User: The target is a DUF551 domain-containing protein from Peptoclostridium.

Target sequence: MKTWEMIKAFSENPNLVFINKRLEEDEPSLRLKFMEGILVWTKDGKHPYDSEFTISKRVLNDEWIPEEE

Starting nanobody, numbered sequentially: QVQLVESGGGLVQAGGSLRLSCAASGFTFSERLMRWYRQAPGKEREWVAAILGRSGVTYYADSVKGRFTISRDNAKNTVYLQMNSLKPEDTAVYYCNVVLRPGGSSSEEYWGQGTQVTVSA

Folding the sequences together gives this model.
């Protein structure tokens, strides 16, 4: 799904976890999820890895895959 | 060139306190998530705490919650770890860490040399 659809999905269920298709090839364990009320990148789901999520022109054109259990 | 330099380690009795510092250079410190890790002898390196750059929100491992406090001073490009109520099991080399994406895709992990914390019974 596109970034705006991902944001809409989070507004409906903030417990979702997403994979970024552009980043997946180099970092297959990287996930986007809420932790302590902030949208962050994580590799293990336990603590933030590299940054908060931020909006950029590149990110606006990204595709996202919801993670299945 | 990214540099991280930890300091403030030492020998302390159980129940005591230490404040660790990590001086950072070579990147835009105020925007970056900073993390503390530790490694005890014969164990894998484990995550201890993290602080976000923009929001300043903090995260802690369960084993240190309520005892340790991570903070930052963006004017000094320094992250801190205040360690209170220290236990012998907190004995480890403590490392600070930053992860950057210089090309926008692949991450690069940067680590300091570490500072020894020894907590005697």
């Amino acid at each position: 799904m596109k970034t705006w659809e991902m944001i809409k999905a989070f507004s409906e269920n903030p417990n979702l976890v997403f994979i970024n298709k552009r980043l997946e090839e180099d970092e297959p364990s990287l996930r986007l999820k809420f932790m302590e009320g902030i949208l962050v990148w994580t590799k293990d789901g336990k603590h933030p890895y590299d940054s908060e999520f931020t909006i950029s022109k590149r990110v606006l054109n990204d595709e996202w895959i919801p993670e299945e259990e | 060139q990214v540099q991280l330099v930890e300091s403030g380690g030492g020998l302390v009795q159980a129940g005591g306190s230490l404040r660790l510092s990590c001086a950072a250079s070579g990147f835009t410190f105020s925007e970056r998530l900073m993390r503390w890790y530790r490694q005890a002898p014969g164990k894998e390196r484990e995550w201890v705490a993290a602080i976000l750059g923009r929001s300043g929100v903090t995260y802690y491992a369960d084993s240190v919650k309520g005892r340790f406090t991570i903070s930052r001073d963006n004017a000094k490009n320094t992250v801190y770890l205040q360690m209170n109520s220290l236990k012998p099991e907190d004995t480890a080399v403590y490392y600070c860490n930053v992860v950057l994406r210089p090309g926008g895709s692949s991450s690069e992990e940067y680590w300091g040399q570490g500072t020894q914390v020894t907590v005697s019974a």

All structures and outcomes here are predicted, not measured.

The first trial makes binder replacements L52->Y, V99->I and S106->H. L52 contacts target I38, V40, P48 and E52, V99 contacts Y49 and D50, and S106 hydrogen-bonds to D26. Better, worse or tie?

Model: A predicted tie, so the start remains the incumbent. Y52 trades target I38 for S51, I99 loses D50, and H106 only grazes D26. New contacts with target P48 and Y49 may compensate.

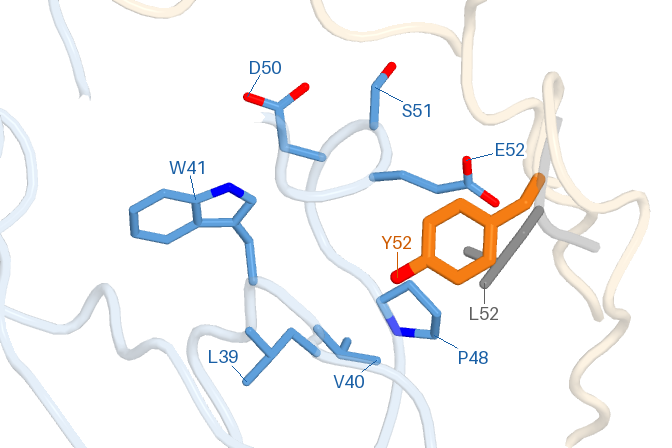
L52->Y near target V40, P48 and E52, with old side chains gray, new ones orange and target residues blue. Here and below, any dashes link polar atoms that lie close in one sampled model; only those that persist from model to model count as bonds in the text.

User: How do L33->W, L52->R and S106->Y affect recognition? L33, in CDR1, rests against target P48, D50 and S51.

Model: Predicted recognition suffers greatly, and no reliable pose emerges. Tryptophan may crowd its site, or arginine may suit the hydrophobic I38 and V40 poorly.

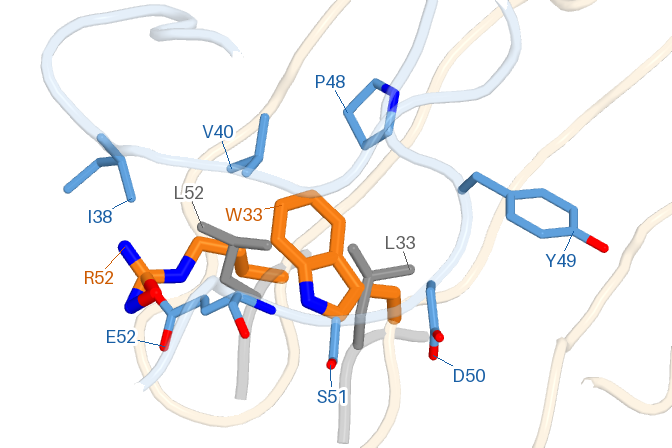
L33->W and L52->R near target I38, V40 and P48.

User: What's the verdict on L52->M, G53->S and S107->P? G53 grazes target E52, and S107 hydrogen-bonds to E27 and Y49.

Model: Unfavorable: weaker predicted binding. M52 loses target I38, and S53 adds little. P107 touches E27 but has no hydroxyl, and losing both hydrogen bonds probably hurts.

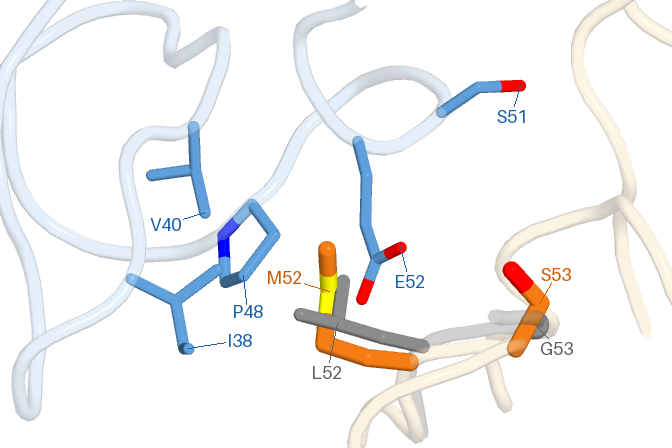
L52->M and G53->S near target V40, P48 and E52.

User: How would you tag S55->K, S106->K and S107->T? S55, in CDR2, has a backbone hydrogen bond with target E52, while the CDR3 serines bond to D26, E27 and Y49.

Model: Better in the prediction, making this the incumbent. K55 forms a salt bridge with target E52, and K106 lies against D26. T107 keeps serine's bonds and adds packing and a backbone bond with E27. Binder R101 gains target W41, though L52 retains only I38. Positive charge plausibly suits this acidic surface, but no replacement earns separate credit.

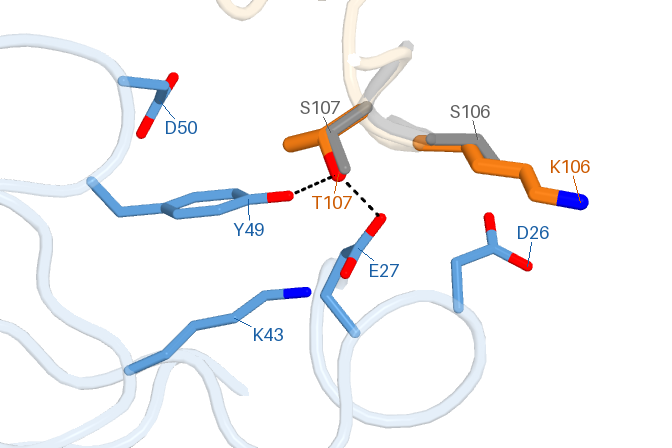
S107->T and S106->K near target D26, E27 and Y49.

User: What happens to recognition with Y59->I, V99->L and R101->W? Y59 hydrogen-bonds to target M35's backbone and contacts M35, E36 and P48. V99 meets Y49 and D50, and R101 pairs with D50 beside W41.

Model: Predicted recognition falls sharply, with no dependable pose. Removing both a hydrogen-bonding hydroxyl and a salt bridge is a likely cause.

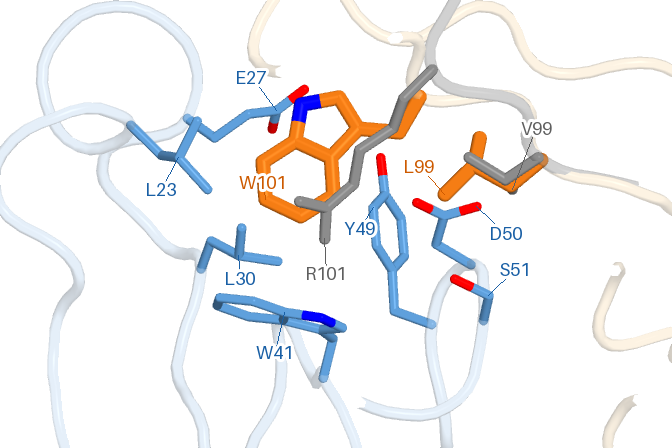
R101->W and V99->L near target W41, Y49 and D50.

User: And the verdict on Y59->S with G103->N? G103 only brushes target R58.

Model: Unfavorable: far weaker predicted binding, without a settled pose. Serine has a hydroxyl but probably lacks tyrosine's reach and packing surface.

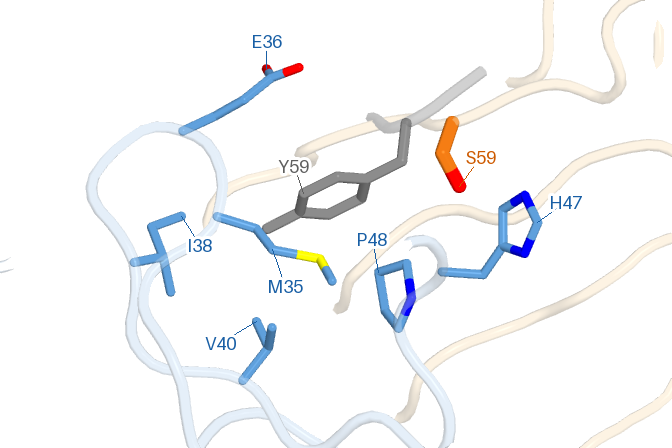
Y59->S near target M35, E36 and P48.

User: Is Y59->L with R101->Y, at the contacts with target M35 and D50, better, worse or a tie?

Model: Far worse, by prediction, and the pose is uncertain. Leucine's side chain cannot hydrogen-bond and tyrosine lacks arginine's charge, so either could be responsible.

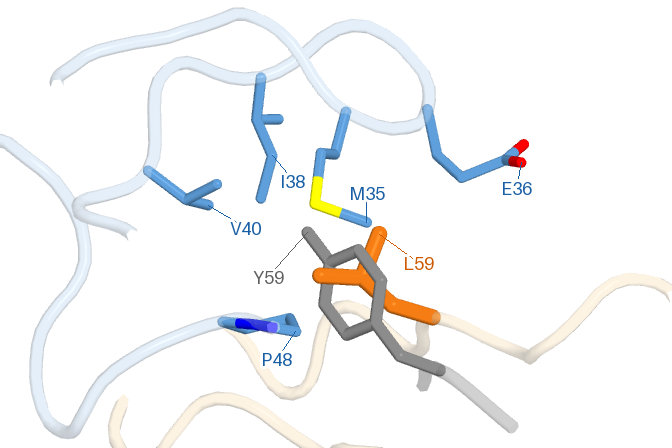
Y59->L near target M35, E36 and P48.

User: How does recognition respond to S105->Q and E109->V in CDR3? S105 hydrogen-bonds to target D26, and E109 bonds to and lies against Y49.

Model: It suffers heavily in the model, leaving no trustworthy pose. Valine cannot accept a side-chain hydrogen bond from Y49, and glutamine may be too long beside D26.

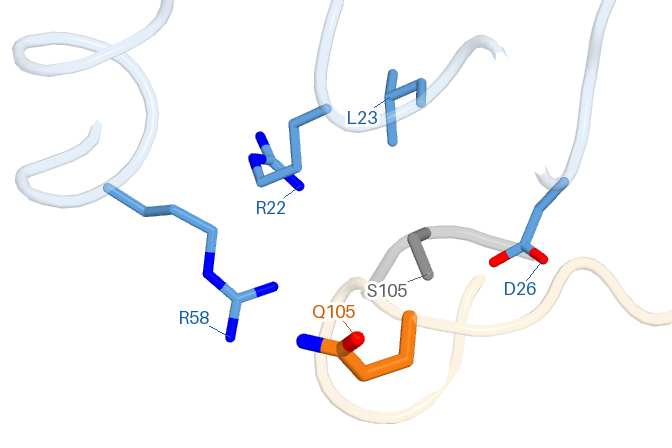
S105->Q, overlaid on the earlier pose, near target R22 and D26.

User: Your verdict on L33->A, K106->E and E109->D? The old residues touch target P48, D50 and S51, then D26, then Y49, respectively.

Model: Unfavorable: much weaker expected binding, with no clear pose. E106 could repel target D26, and both shortened side chains may fall short of their partners.

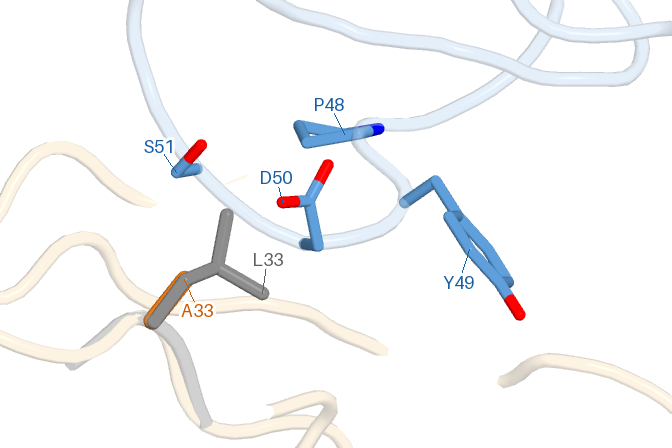
L33->A, overlaid on the earlier pose, near target P48, D50 and S51.

User: Which tag fits G104->R with T107->Q? G104 skims target R22, L23 and R58, and T107 bonds to E27 and Y49.

Model: Far worse, as predicted. Neither new residue holds a steady contact, and binder S105 and K106 lose target D26. Larger side chains may dislodge this stretch of CDR3, and arginine would face other arginines.

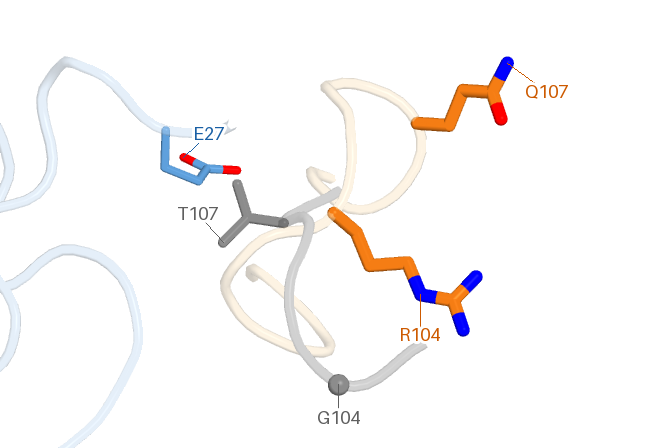
T107->Q and G104->R near target E27, with the old binder overlaid on the new pose.

User: What do L52->V and E109->R do to recognition? L52 touches target I38, and E109 bonds to Y49.

Model: Modelled recognition drops steeply, and no convincing pose forms. Valine may miss I38, while arginine cannot stand in for glutamate as a hydrogen-bond acceptor.

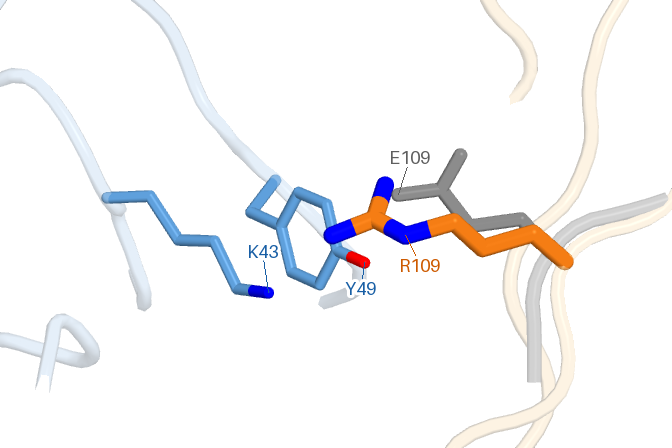
E109->R, overlaid on the earlier pose, near target K43 and Y49.

User: What's the call on L33->P with K55->R? L33 sits against target P48, D50 and S51, and K55 pairs with E52.

Model: Unfavorable: far weaker predicted binding, with the pose unresolved. Arginine preserves the charge, so proline distorting CDR1 seems the likelier cause.

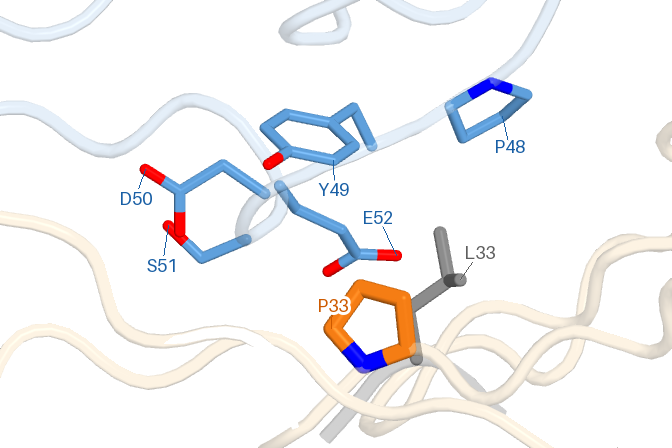
L33->P near target P48, D50 and S51.

User: Tag L33->A, K55->S and T107->A, where the old residues engage target P48, E52 and E27, among others.

Model: Worse in the prediction. A33 hardly reaches the target, S55 has a backbone bond with E52 instead of the salt bridge, and A107 keeps only packing with Y49. A new salt bridge from binder R32 to target D50 apparently cannot compensate.

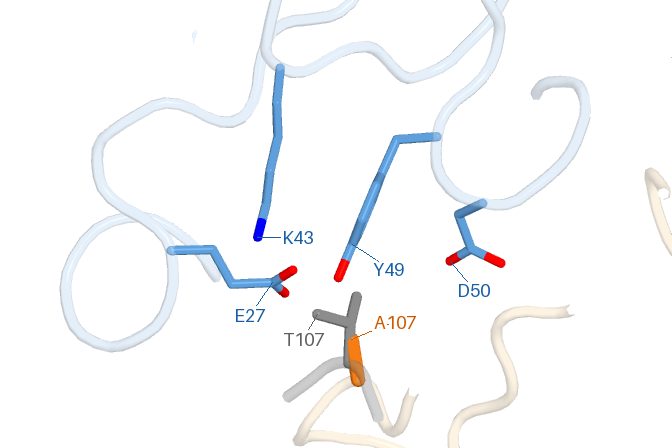
T107->A near target E27 and Y49.

User: How is recognition affected by R35->K with G103->N? R35 lies against target Y49 and hydrogen-bonds to its backbone, and G103 brushes R58.

Model: Predicted recognition improves, and this becomes the incumbent. K35 keeps the backbone bond without the packing, N103 makes no steady contact, and binder L33 loses target S51. These contacts don't explain the gain. Tolerance of N103 here does point to Y59->S as the problem in their earlier pairing.

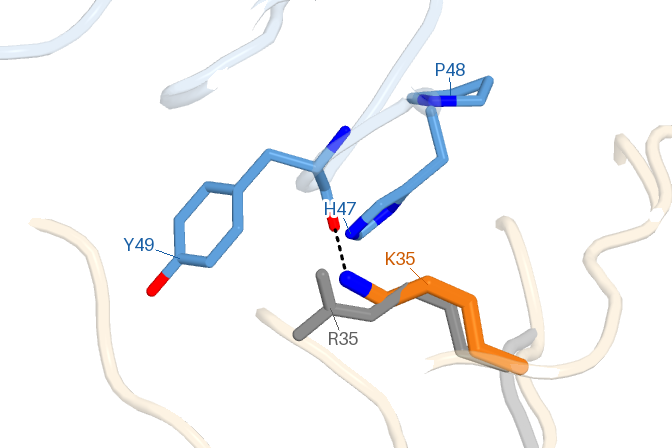
R35->K near target H47, P48 and Y49.

User: What's the verdict on T58->S, V99->L and E109->N? T58 grazes target E36, V99 contacts Y49 and D50, and E109 bonds to Y49.

Model: Unfavorable: much weaker computed binding, with no firm pose. Asparagine is shorter than glutamate and uncharged, and leucine may fit poorly beside Y49.

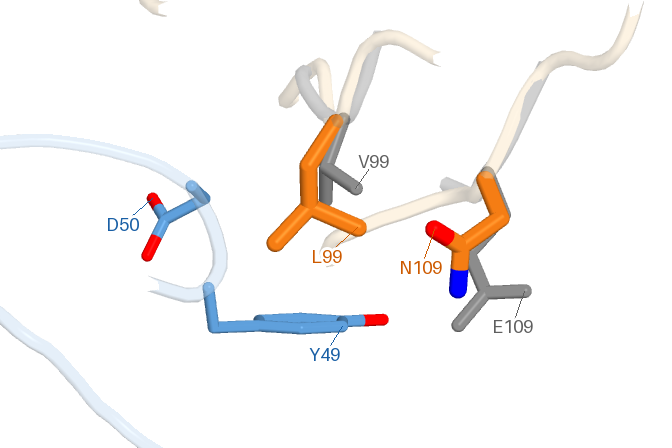
V99->L and E109->N, overlaid on the earlier pose, near target Y49 and D50.

User: Better, worse or tie for L33->P with Y59->L? L33 contacts target P48 and D50, and Y59 bonds to M35.

Model: Far worse, by prediction. P33 touches only target S51. L59 retains packing with M35, E36 and P48 but loses the hydrogen bond, suggesting that packing alone may be insufficient, though proline confounds this.

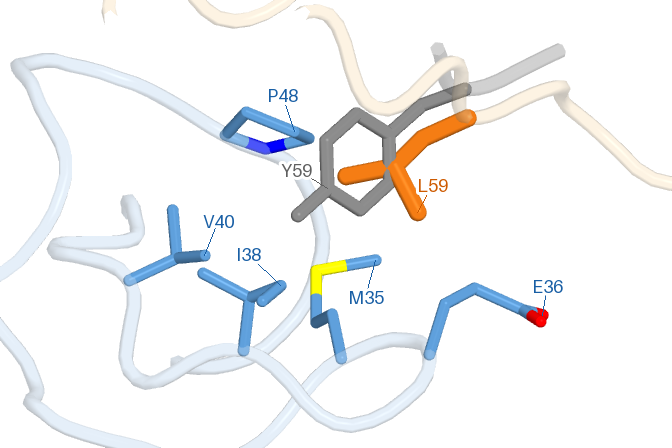
Y59->L near target M35, E36 and P48.

User: How does recognition fare with K55->Y and V99->Y? K55 pairs with target E52, and V99 meets Y49 and D50.

Model: Predicted recognition suffers badly. Y55 gives up the salt bridge and touches target I38. Y99 keeps valine's partners, but binder E109 loses its bond to Y49 and R101 loses W41, perhaps through crowding.

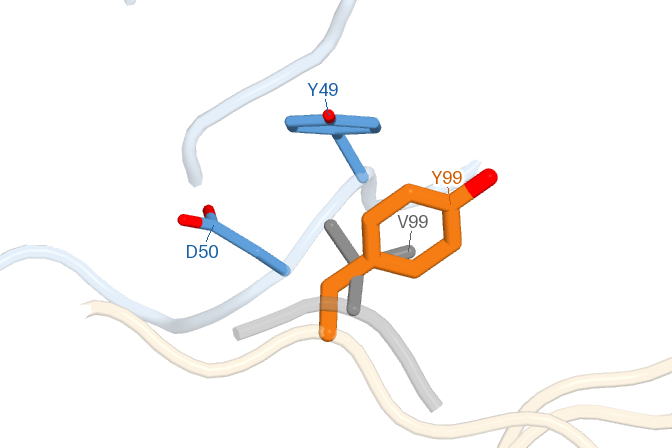
V99->Y near target Y49 and D50.

User: Which design is best overall?

Model: The incumbent carrying R35->K, S55->K, G103->N, S106->K and S107->T. Its predicted binding is far better than the start's, though the modelled interface is only moderately certain.

Final sequence: QVQLVESGGGLVQAGGSLRLSCAASGFTFSERLMKWYRQAPGKEREWVAAILGRKGVTYYADSVKGRFTISRDNAKNTVYLQMNSLKPEDTAVYYCNVVLRPNGSKTEEYWGQGTQVTVSA

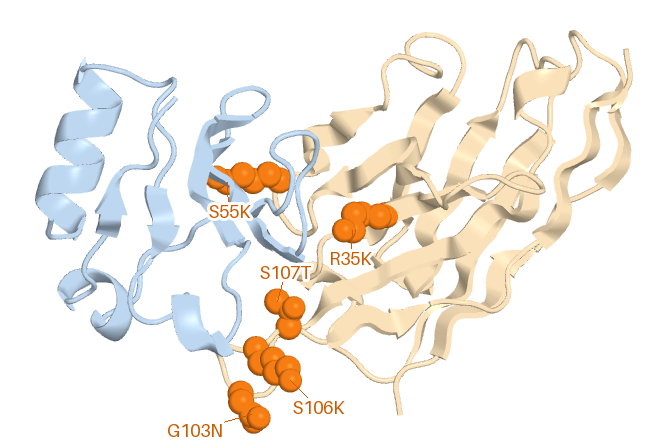
The final complex, with the target pale blue, the binder pale orange and side chains differing from the start as orange spheres.

User: What does this target want from a binder?

Model: The predictions favor positive side chains facing its acidic residues: binder K55 at E52, R101 at D50 and K106 at D26. They also favor hydrogen bonds from binder K35 and E109 to target Y49, T107 to E27, and Y59 to M35's backbone. Modest hydrophobic residues supply packing, with binder L33 at target P48, V99 at Y49, and L52 and V57 at I38, while W47 meets H47.

They disfavor replacing binder L33, Y59, R101 or E109, removing the hydroxyl at 107, and adding much bulk at 99 or 104. Every trial combines replacements, so these preferences remain inferences.